The starting design is a 122-residue nanobody that sits against an N-acetyltransferase from Actinomycetes, touching it with all three CDR loops.

Target sequence: MTSDAPFTLRRPLPADAAEIAAVHTRSWRETYTGLVPERFFDDAALRGRQKLWAQLLADPEGRDRIQVAEVAGAIVGFAEEGHPVEPDPTRERELRVLYLLREYHGTGAGQALLDAALPPGPAQVWVAEANPRAICFYERNGFRADGTVFVDPDVGDLRSIRMVR

Starting nanobody: EVQLVESGGGLVQPGGSLTLSCAASGFTSSIKIMAWYRQAPGKKRELVAGIDKGGSTRYADSVKGRFTISRDNAKNSVYLQMNSLRAEDTAVYYCAAFTYYGLNHPSGQEYWGQGTLVTVSS

Computed backbone of the complex, before any changes:
Amino acid sequence: MTSDAPFTLRRPLPADAAEIAAVHTRSWRETYTGLVPERFFDDAALRGRQKLWAQLLADPEGRDRIQVAEVAGAIVGFAEEGHPVEPDPTRERELRVLYLLREYHGTGAGQALLDAALPPGPAQVWVAEANPRAICFYERNGFRADGTVFVDPDVGDLRSIRMVR
Amino acid sequence: EVQLVESGGGLVQPGGSLTLSCAASGFTSSIKIMAWYRQAPGKKRELVAGIDKGGSTRYADSVKGRFTISRDNAKNSVYLQMNSLRAEDTAVYYCAAFTYYGLNHPSGQEYWGQGTLVTVSS
Repeated sequence: MTSDAPFTLRRPLPADAAEIAAVHTRSWRETYTGLVPERFFDDAALRGRQKLWAQLLADPEGRDRIQVAEVAGAIVGFAEEGHPVEPDPTRERELRVLYLLREYHGTGAGQALLDAALPPGPAQVWVAEANPRAICFYERNGFRADGTVFVDPDVGDLRSIRMVR
Repeated sequence: EVQLVESGGGLVQPGGSLTLSCAASGFTSSIKIMAWYRQAPGKKRELVAGIDKGGSTRYADSVKGRFTISRDNAKNSVYLQMNSLRAEDTAVYYCAAFTYYGLNHPSGQEYWGQGTLVTVSS
């Protein structure tokens, strides 16, 4: 199935925080149900994400690192770039997040978000080991696993891998 | 929410030593990485040193062998011991705390201190 609804990309505004937080929470439910504790999808998690996004979008530098995808005036996805914070990075740039609501997968919006947030060149991304669709997407974009795994005890021991290009 | 309070900046002669301190408060159990960054006038902010919960460290090449980062988990504090200081180390030094480490956690979980000025004057 192809959704041919036109999407557009833009920088977020401070007023977008609540809508982005809702997309973030819904995307986590779509992606990590059965992999992380249910508390990451509940009302408290949504309120926590609302606070985090409000703080991030109050900062012009934070807004400059983010792209959102819109369809018919509604935010359906987002991406953020940044820099690695771990002790042993082999790249200077990182795709911190990329989420797109499931109904818009396969529309080109995910590719557009990646390209806008992270221009071609050396970069890294962390991805859940148990997310083969995302891994395949990053492989098509030149990323490959570098053998690094992180197990996060704060997120139900979720296993993530580092991919680099 | 995490708040970071820095101290220890000041004026020092070349070859001297200085210790920076950063105390974290608030929801500190979620902090995965603490780090020092610096920014000289007209330059981009750059990593100086970082340390994770397990004590693994990272240093910029320009400070290796001269600077040491350490962490006191009981006090939720991080320290930067700066030895053999040079004029090019003059900058505002910022403490940072990151509650993410790799995986796609919610954005905006970086916390920054106010900055403390280190001046190395000959």

Residues are numbered sequentially along each chain, not by an antibody scheme. In the binder's CDR1, Lys32 forms salt bridges with target Asp152 and Asp154. In CDR2, Asp52, Ser56 and Arg58 gather around target Pro87. In CDR3, Tyr100 and Glu110 engage target Arg96, while Tyr101 lies against target Glu86, Pro87 and Phe150.

All structures and binding effects described here are computed rather than measured. Each candidate is built on and compared with the reference, meaning the best design so far, initially the starting nanobody.

Q: Does Asn104→Leu + Glu110→Gln strengthen binding to the target?

A: No, predicted binding gets far weaker. In the reference, binder Asn104 rests on target Val97, and Glu110 forms a salt bridge with target Arg96. The candidate has no reliable pose. Neutral glutamine cannot keep that charge pair, which may contribute, but the two CDR3 mutations cannot be judged separately.

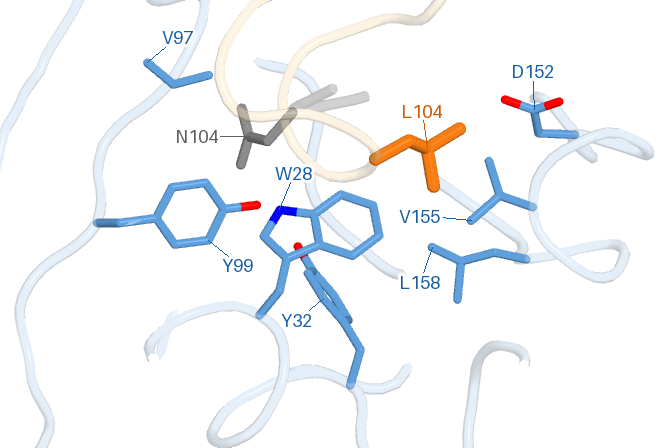
Asn104→Leu overlaid on the reference pose, with the old side chain gray, the new one orange and target residues, including Val97 and Tyr99, blue. The close-ups each come from a single predicted structure, whose polar contacts are dashed; some don't hold up in repeat predictions, and the text doesn't count them.

Q: Does Phe98→Val + Glu110→Tyr favour or disfavour binding?

A: It strongly disfavours predicted binding. Binder Phe98 normally touches target Val85, and valine has less reach, while tyrosine at 110 removes the charge facing target Arg96. Either loss could matter, though no dependable binding geometry emerges to show it.

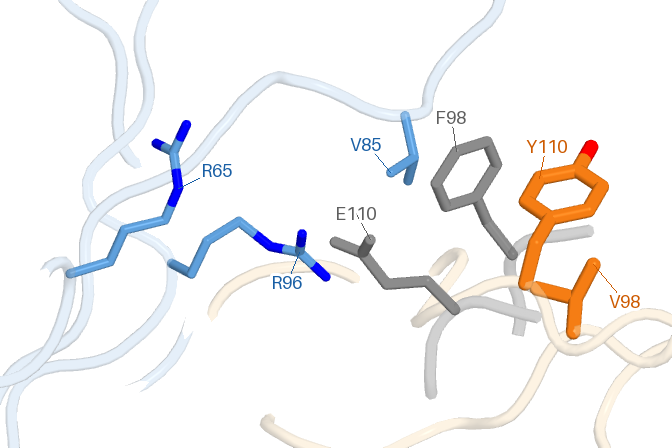
Phe98→Val + Glu110→Tyr with target Arg65, Val85 and Arg96.

Q: Is the Arg58→Asn + Tyr101→Arg candidate a weaker or stronger partner?

A: Much weaker, the prediction suggests. Binder Arg58 hydrogen-bonds to the backbone of target Glu86 and lies along Pro87 and Pro89. Asparagine is probably too short for that, and arginine at 101 gives up an aromatic ring beside target Phe150. Where the new side chains sit is uncertain.

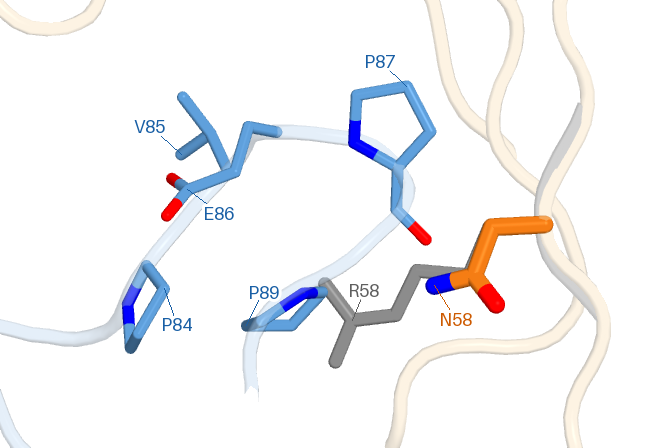
Arg58→Asn overlaid on the reference pose, near target Glu86, Pro87 and Pro89.

Q: Suppose Asp52→Tyr + Asn104→Tyr are introduced. What happens to binding?

A: It is predicted to weaken sharply. Two compact binder residues, touching target Pro87 and Val97 respectively, become bulky rings. Crowding is plausible, but the modelled complex is too uncertain to confirm it.

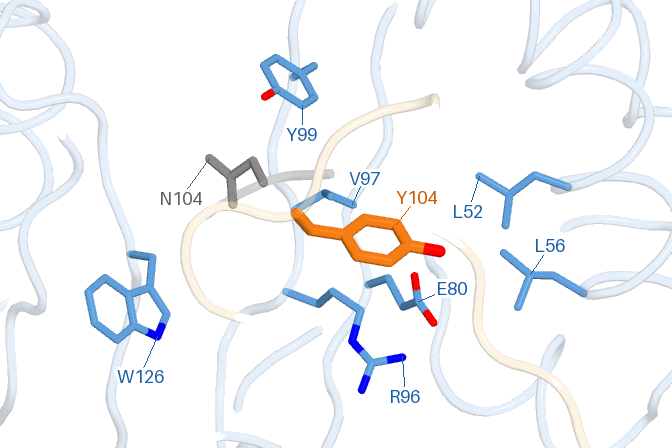
Asn104→Tyr with target Leu52, Arg96, Val97 and Trp126.

Q: Does Arg58→Lys + Tyr101→His hurt or help?

A: It hurts predicted binding badly, leaving no convincing pose. Lysine keeps the charge but lacks arginine's flat hydrogen-bonding group, and histidine offers a smaller, more polar ring than tyrosine. The target surface around Glu86 and Pro87 may need more than a rough chemical likeness.

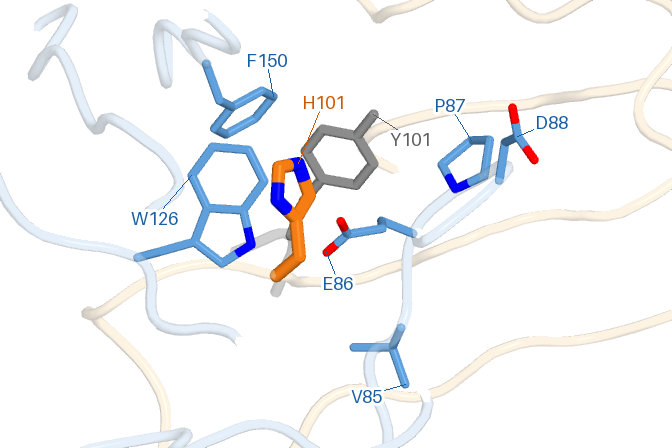
Tyr101→His with target Glu86, Pro87, Trp126 and Phe150.

Q: Does Tyr100→Phe strengthen binding?

A: Yes, it strengthens predicted binding, and this candidate becomes the reference. Binder Tyr100 leans on and hydrogen-bonds to target Arg96, whereas Phe100, in a shifted pose, settles against target Trp126, Phe150 and Ser160. Dropping the hydroxyl probably suits this largely aromatic patch.

The backbones of binder Tyr101 and Leu103 now hydrogen-bond to target Arg96, which may compensate for the lost bond. Binder Tyr101 also gains contact with target Val85, while binder Ile33 loses it.

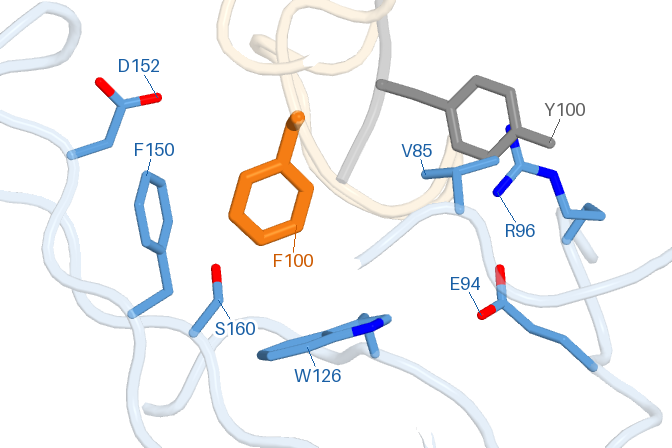
Tyr100→Phe with target Arg96, Trp126, Phe150 and Ser160.

Q: Is Gly102→Asp + Ser107→Tyr favourable or unfavourable for binding?

A: Very unfavourable, as modelled. In the reference, binder Gly102 only grazes the target, while Ser107, also in CDR3, touches target Phe40 and Val155 and hydrogen-bonds to Asp152. In the candidate the pose shifts: Asp102 hydrogen-bonds to target His24, Trp28 and Tyr99, and Tyr107 lies on target Val85, Glu86, Trp126 and Phe150. Binder Phe100 loses target Phe150 and Ser160, so the new contacts seem to displace a better arrangement.

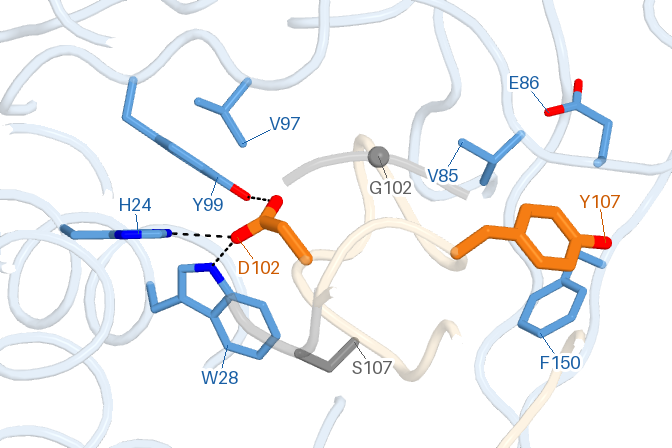
Gly102→Asp + Ser107→Tyr near target His24, Trp28, Val85 and Phe150, with the reference overlaid on the new pose.

Q: Does Tyr101→Gly + Gly102→His make a weaker or stronger partner?

A: A far weaker one is predicted, with no settled pose. Glycine at 101 removes the ring that covers target Val85, Glu86, Trp126 and Phe150. Histidine at 102 adds bulk near target Glu94, Arg96 and Trp126, where room may be scarce.

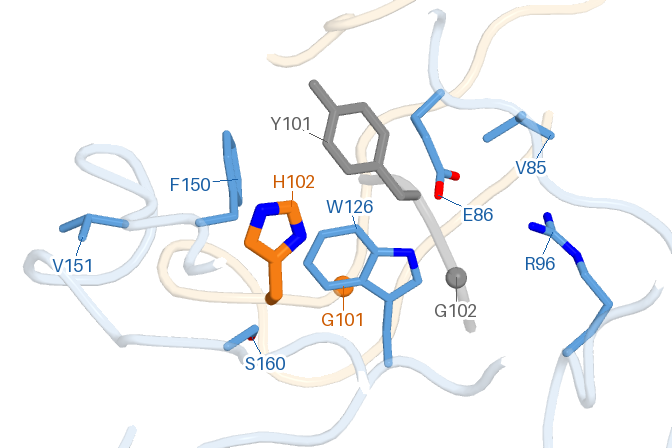
Tyr101→Gly + Gly102→His overlaid on the reference pose, near target Arg96, Trp126 and Phe150.

Q: Suppose the binder carries Ser56→Tyr + Arg58→Val. How does it fare?

A: Binding is expected to fall steeply. Binder Ser56 touches target Pro87, and Arg58 hydrogen-bonds to the backbones of target Pro84 and Glu86. Valine's side chain cannot make such bonds, and tyrosine may crowd Pro87, although the candidate cannot be placed reliably.

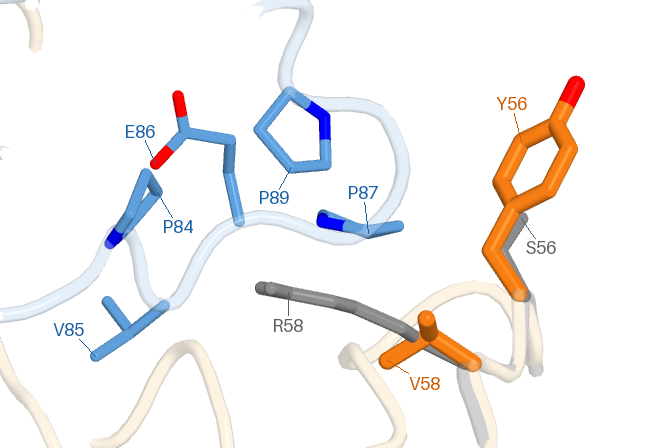
Ser56→Tyr + Arg58→Val overlaid on the reference pose, near target Pro84, Glu86 and Pro87.

Q: Does Arg58→Phe + Ser107→Arg help or hurt?

A: It hurts greatly in the prediction, and the pose is unresolved. Phenylalanine might stack on prolines but cannot replace Arg58's hydrogen bonds to the target backbone. A long arginine may also fit poorly where binder Ser107 bonds to target Asp152, despite the complementary charge.

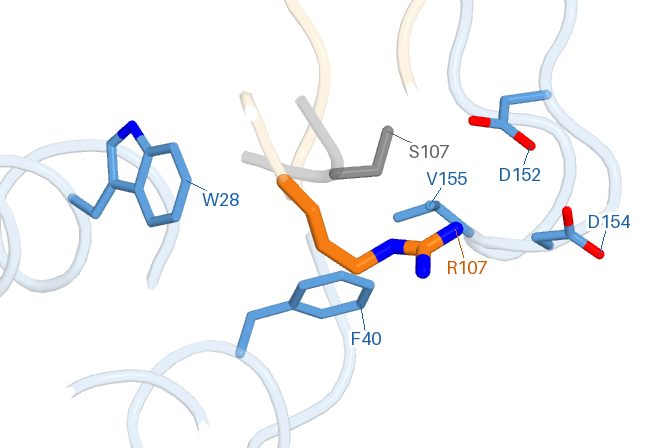
Ser107→Arg overlaid on the reference pose, near target Phe40, Asp152 and Val155.

Q: Does Phe98→Met + Leu103→Tyr strengthen binding?

A: No, computed binding is far weaker. Binder Phe98 rests on target Val85, while Leu103 fits against target Leu52 and Val97 and shares a backbone hydrogen bond with Arg96. Both replacements keep some hydrophobic character but change shape. Without a trustworthy pose, the contacts do not reveal the cause.

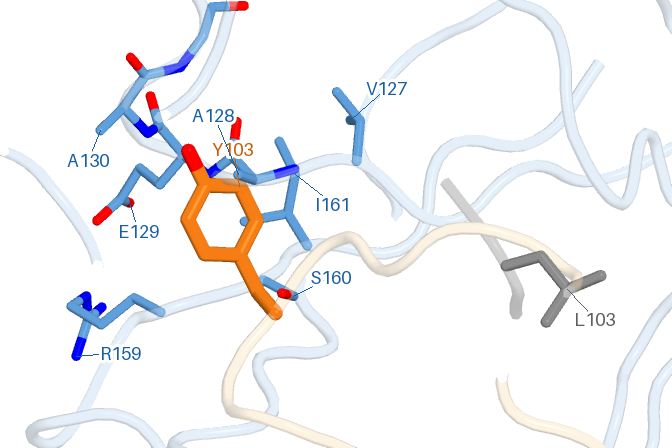
Leu103→Tyr overlaid on the reference pose, near target Val127, Ala128 and Ser160.

Q: Does Ser30→Arg favour or disfavour binding?

A: It does neither in the prediction, so the reference stays. Binder Ser30 in CDR1 scarcely reaches target Asp154, whereas arginine touches both Asp154 and Phe40. No salt bridge appears, and the added contact may only offset the cost of restraining a flexible side chain.

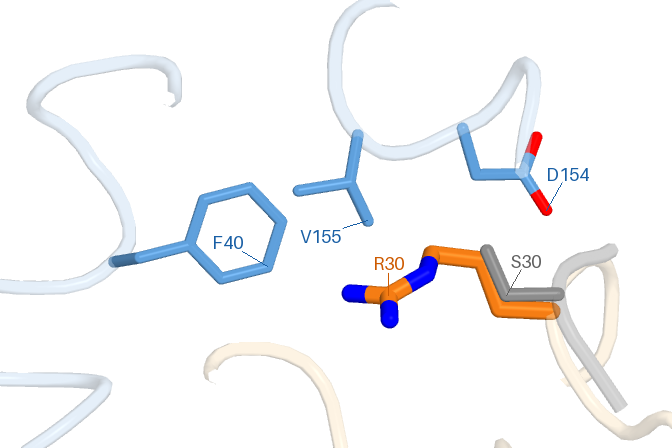
Ser30→Arg with target Phe40, Asp154 and Val155.

Q: Is the Gly102→Val candidate a weaker or stronger partner?

A: Far weaker, according to the prediction. Binder Gly102 just brushes target Glu94, Arg96 and Trp126, yet this single mutation leaves no credible pose. Valine branches close to the backbone, so it may crowd these neighbours or prevent the bend that CDR3 needs.

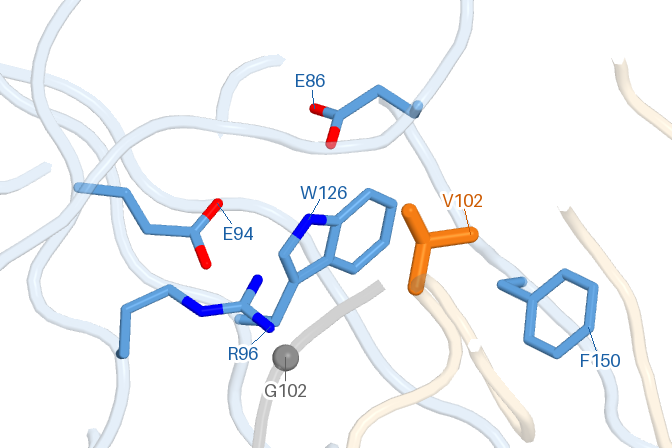
Gly102→Val overlaid on the reference pose, near target Glu94, Arg96 and Trp126.

Q: Suppose Ile33→Met + Gly102→Ser are introduced. What happens to binding?

A: It is predicted to improve, and both mutations join the reference. Where binder Ile33 in CDR1 only skims the target, the longer, unbranched methionine presses against target Val85 and Pro87. Ser102 rests on target Trp126, which glycine hardly reaches, although binder Tyr101 loses contact with target Val85. Serine is apparently small enough for a space where valine, aspartate and histidine may not fit. Both mutations seem to fill small gaps, and neither can be credited alone.

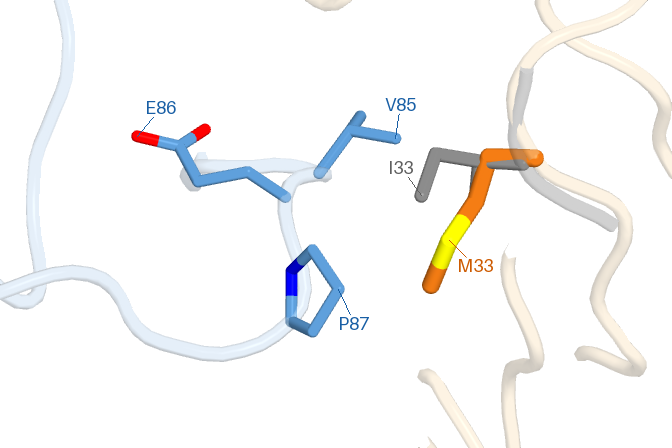
Ile33→Met with target Val85, Glu86 and Pro87.

Q: Does Ser30→His + His105→Ser hurt or help?

A: It helps predicted binding, and both mutations are kept. Binder His30 lies against target Asp154, which serine scarcely reaches. In CDR3, Ser105 keeps histidine's hydrogen bond to target Ser160 but gives up its contacts with target Asp152, Val155 and Leu158.

The smaller residue may let the loop settle differently: binder Ser102 now hydrogen-bonds to the backbone of target Arg96, Pro106 meets target Ala128, and Tyr101 regains target Val85. Some contacts disappear, including a salt bridge between binder Glu1 and target Lys51. The gain belongs to the pair, since neither mutation is tested alone.

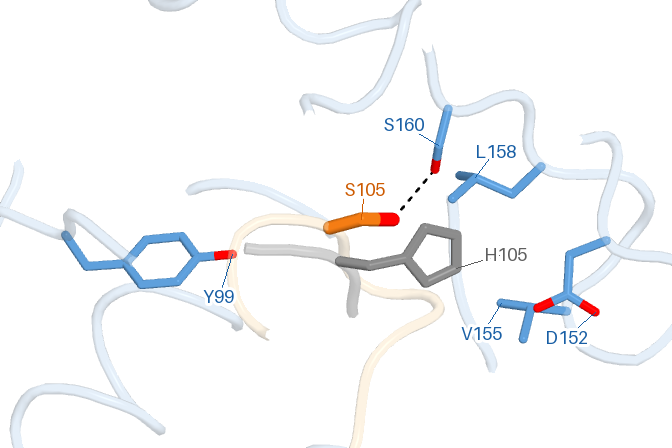
His105→Ser with target Asp152, Val155, Leu158 and Ser160.

Q: Which design comes out best overall?

A: The nanobody carrying Ser30→His + Ile33→Met + Tyr100→Phe + Gly102→Ser + His105→Ser. It is predicted to bind far better than the starting design, and its interface is modelled with confidence.

Final nanobody: EVQLVESGGGLVQPGGSLTLSCAASGFTSHIKMMAWYRQAPGKKRELVAGIDKGGSTRYADSVKGRFTISRDNAKNSVYLQMNSLRAEDTAVYYCAAFTFYSLNSPSGQEYWGQGTLVTVSS

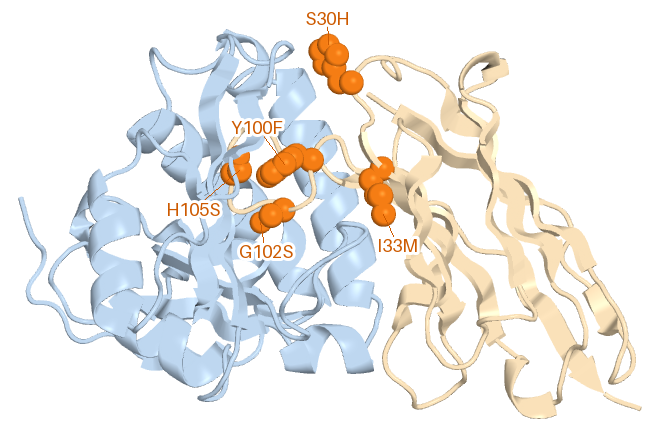
The final complex, with the target pale blue, the binder pale orange and side chains that differ from the start as orange spheres.

Q: What does this target want from a binder?

A: The predictions favour a CDR3 that lays aromatic rings on target Val85, Trp126 and Phe150, using binder Phe98, Phe100 and Tyr101. Phenylalanine over tyrosine at 100 is the only gain shown in isolation. Compact polar residues follow in the best design: serines at 102, 105 and 107 hydrogen-bond to target Arg96, Ser160 and Asp152 respectively, and Asn104 bonds to the target backbone and Tyr138. Binder Leu103 covers target Leu52 and Val97.

Around this core, the favoured binder keeps Arg58 bonded to the target's proline-rich loop, Met33 against target Val85 and Pro87, and His30 against target Asp154. It also preserves the salt bridges from Lys32 to target Asp152 and Asp154, and from Glu110 to target Arg96.

The predictions argue against branching or bulk at binder position 102, large side chains at 52, 56, 104 and 107, and replacing Arg58, Phe98, Tyr101 or Glu110. Apart from Gly102→Val, these warnings rest on paired mutations, so each position's share remains uncertain.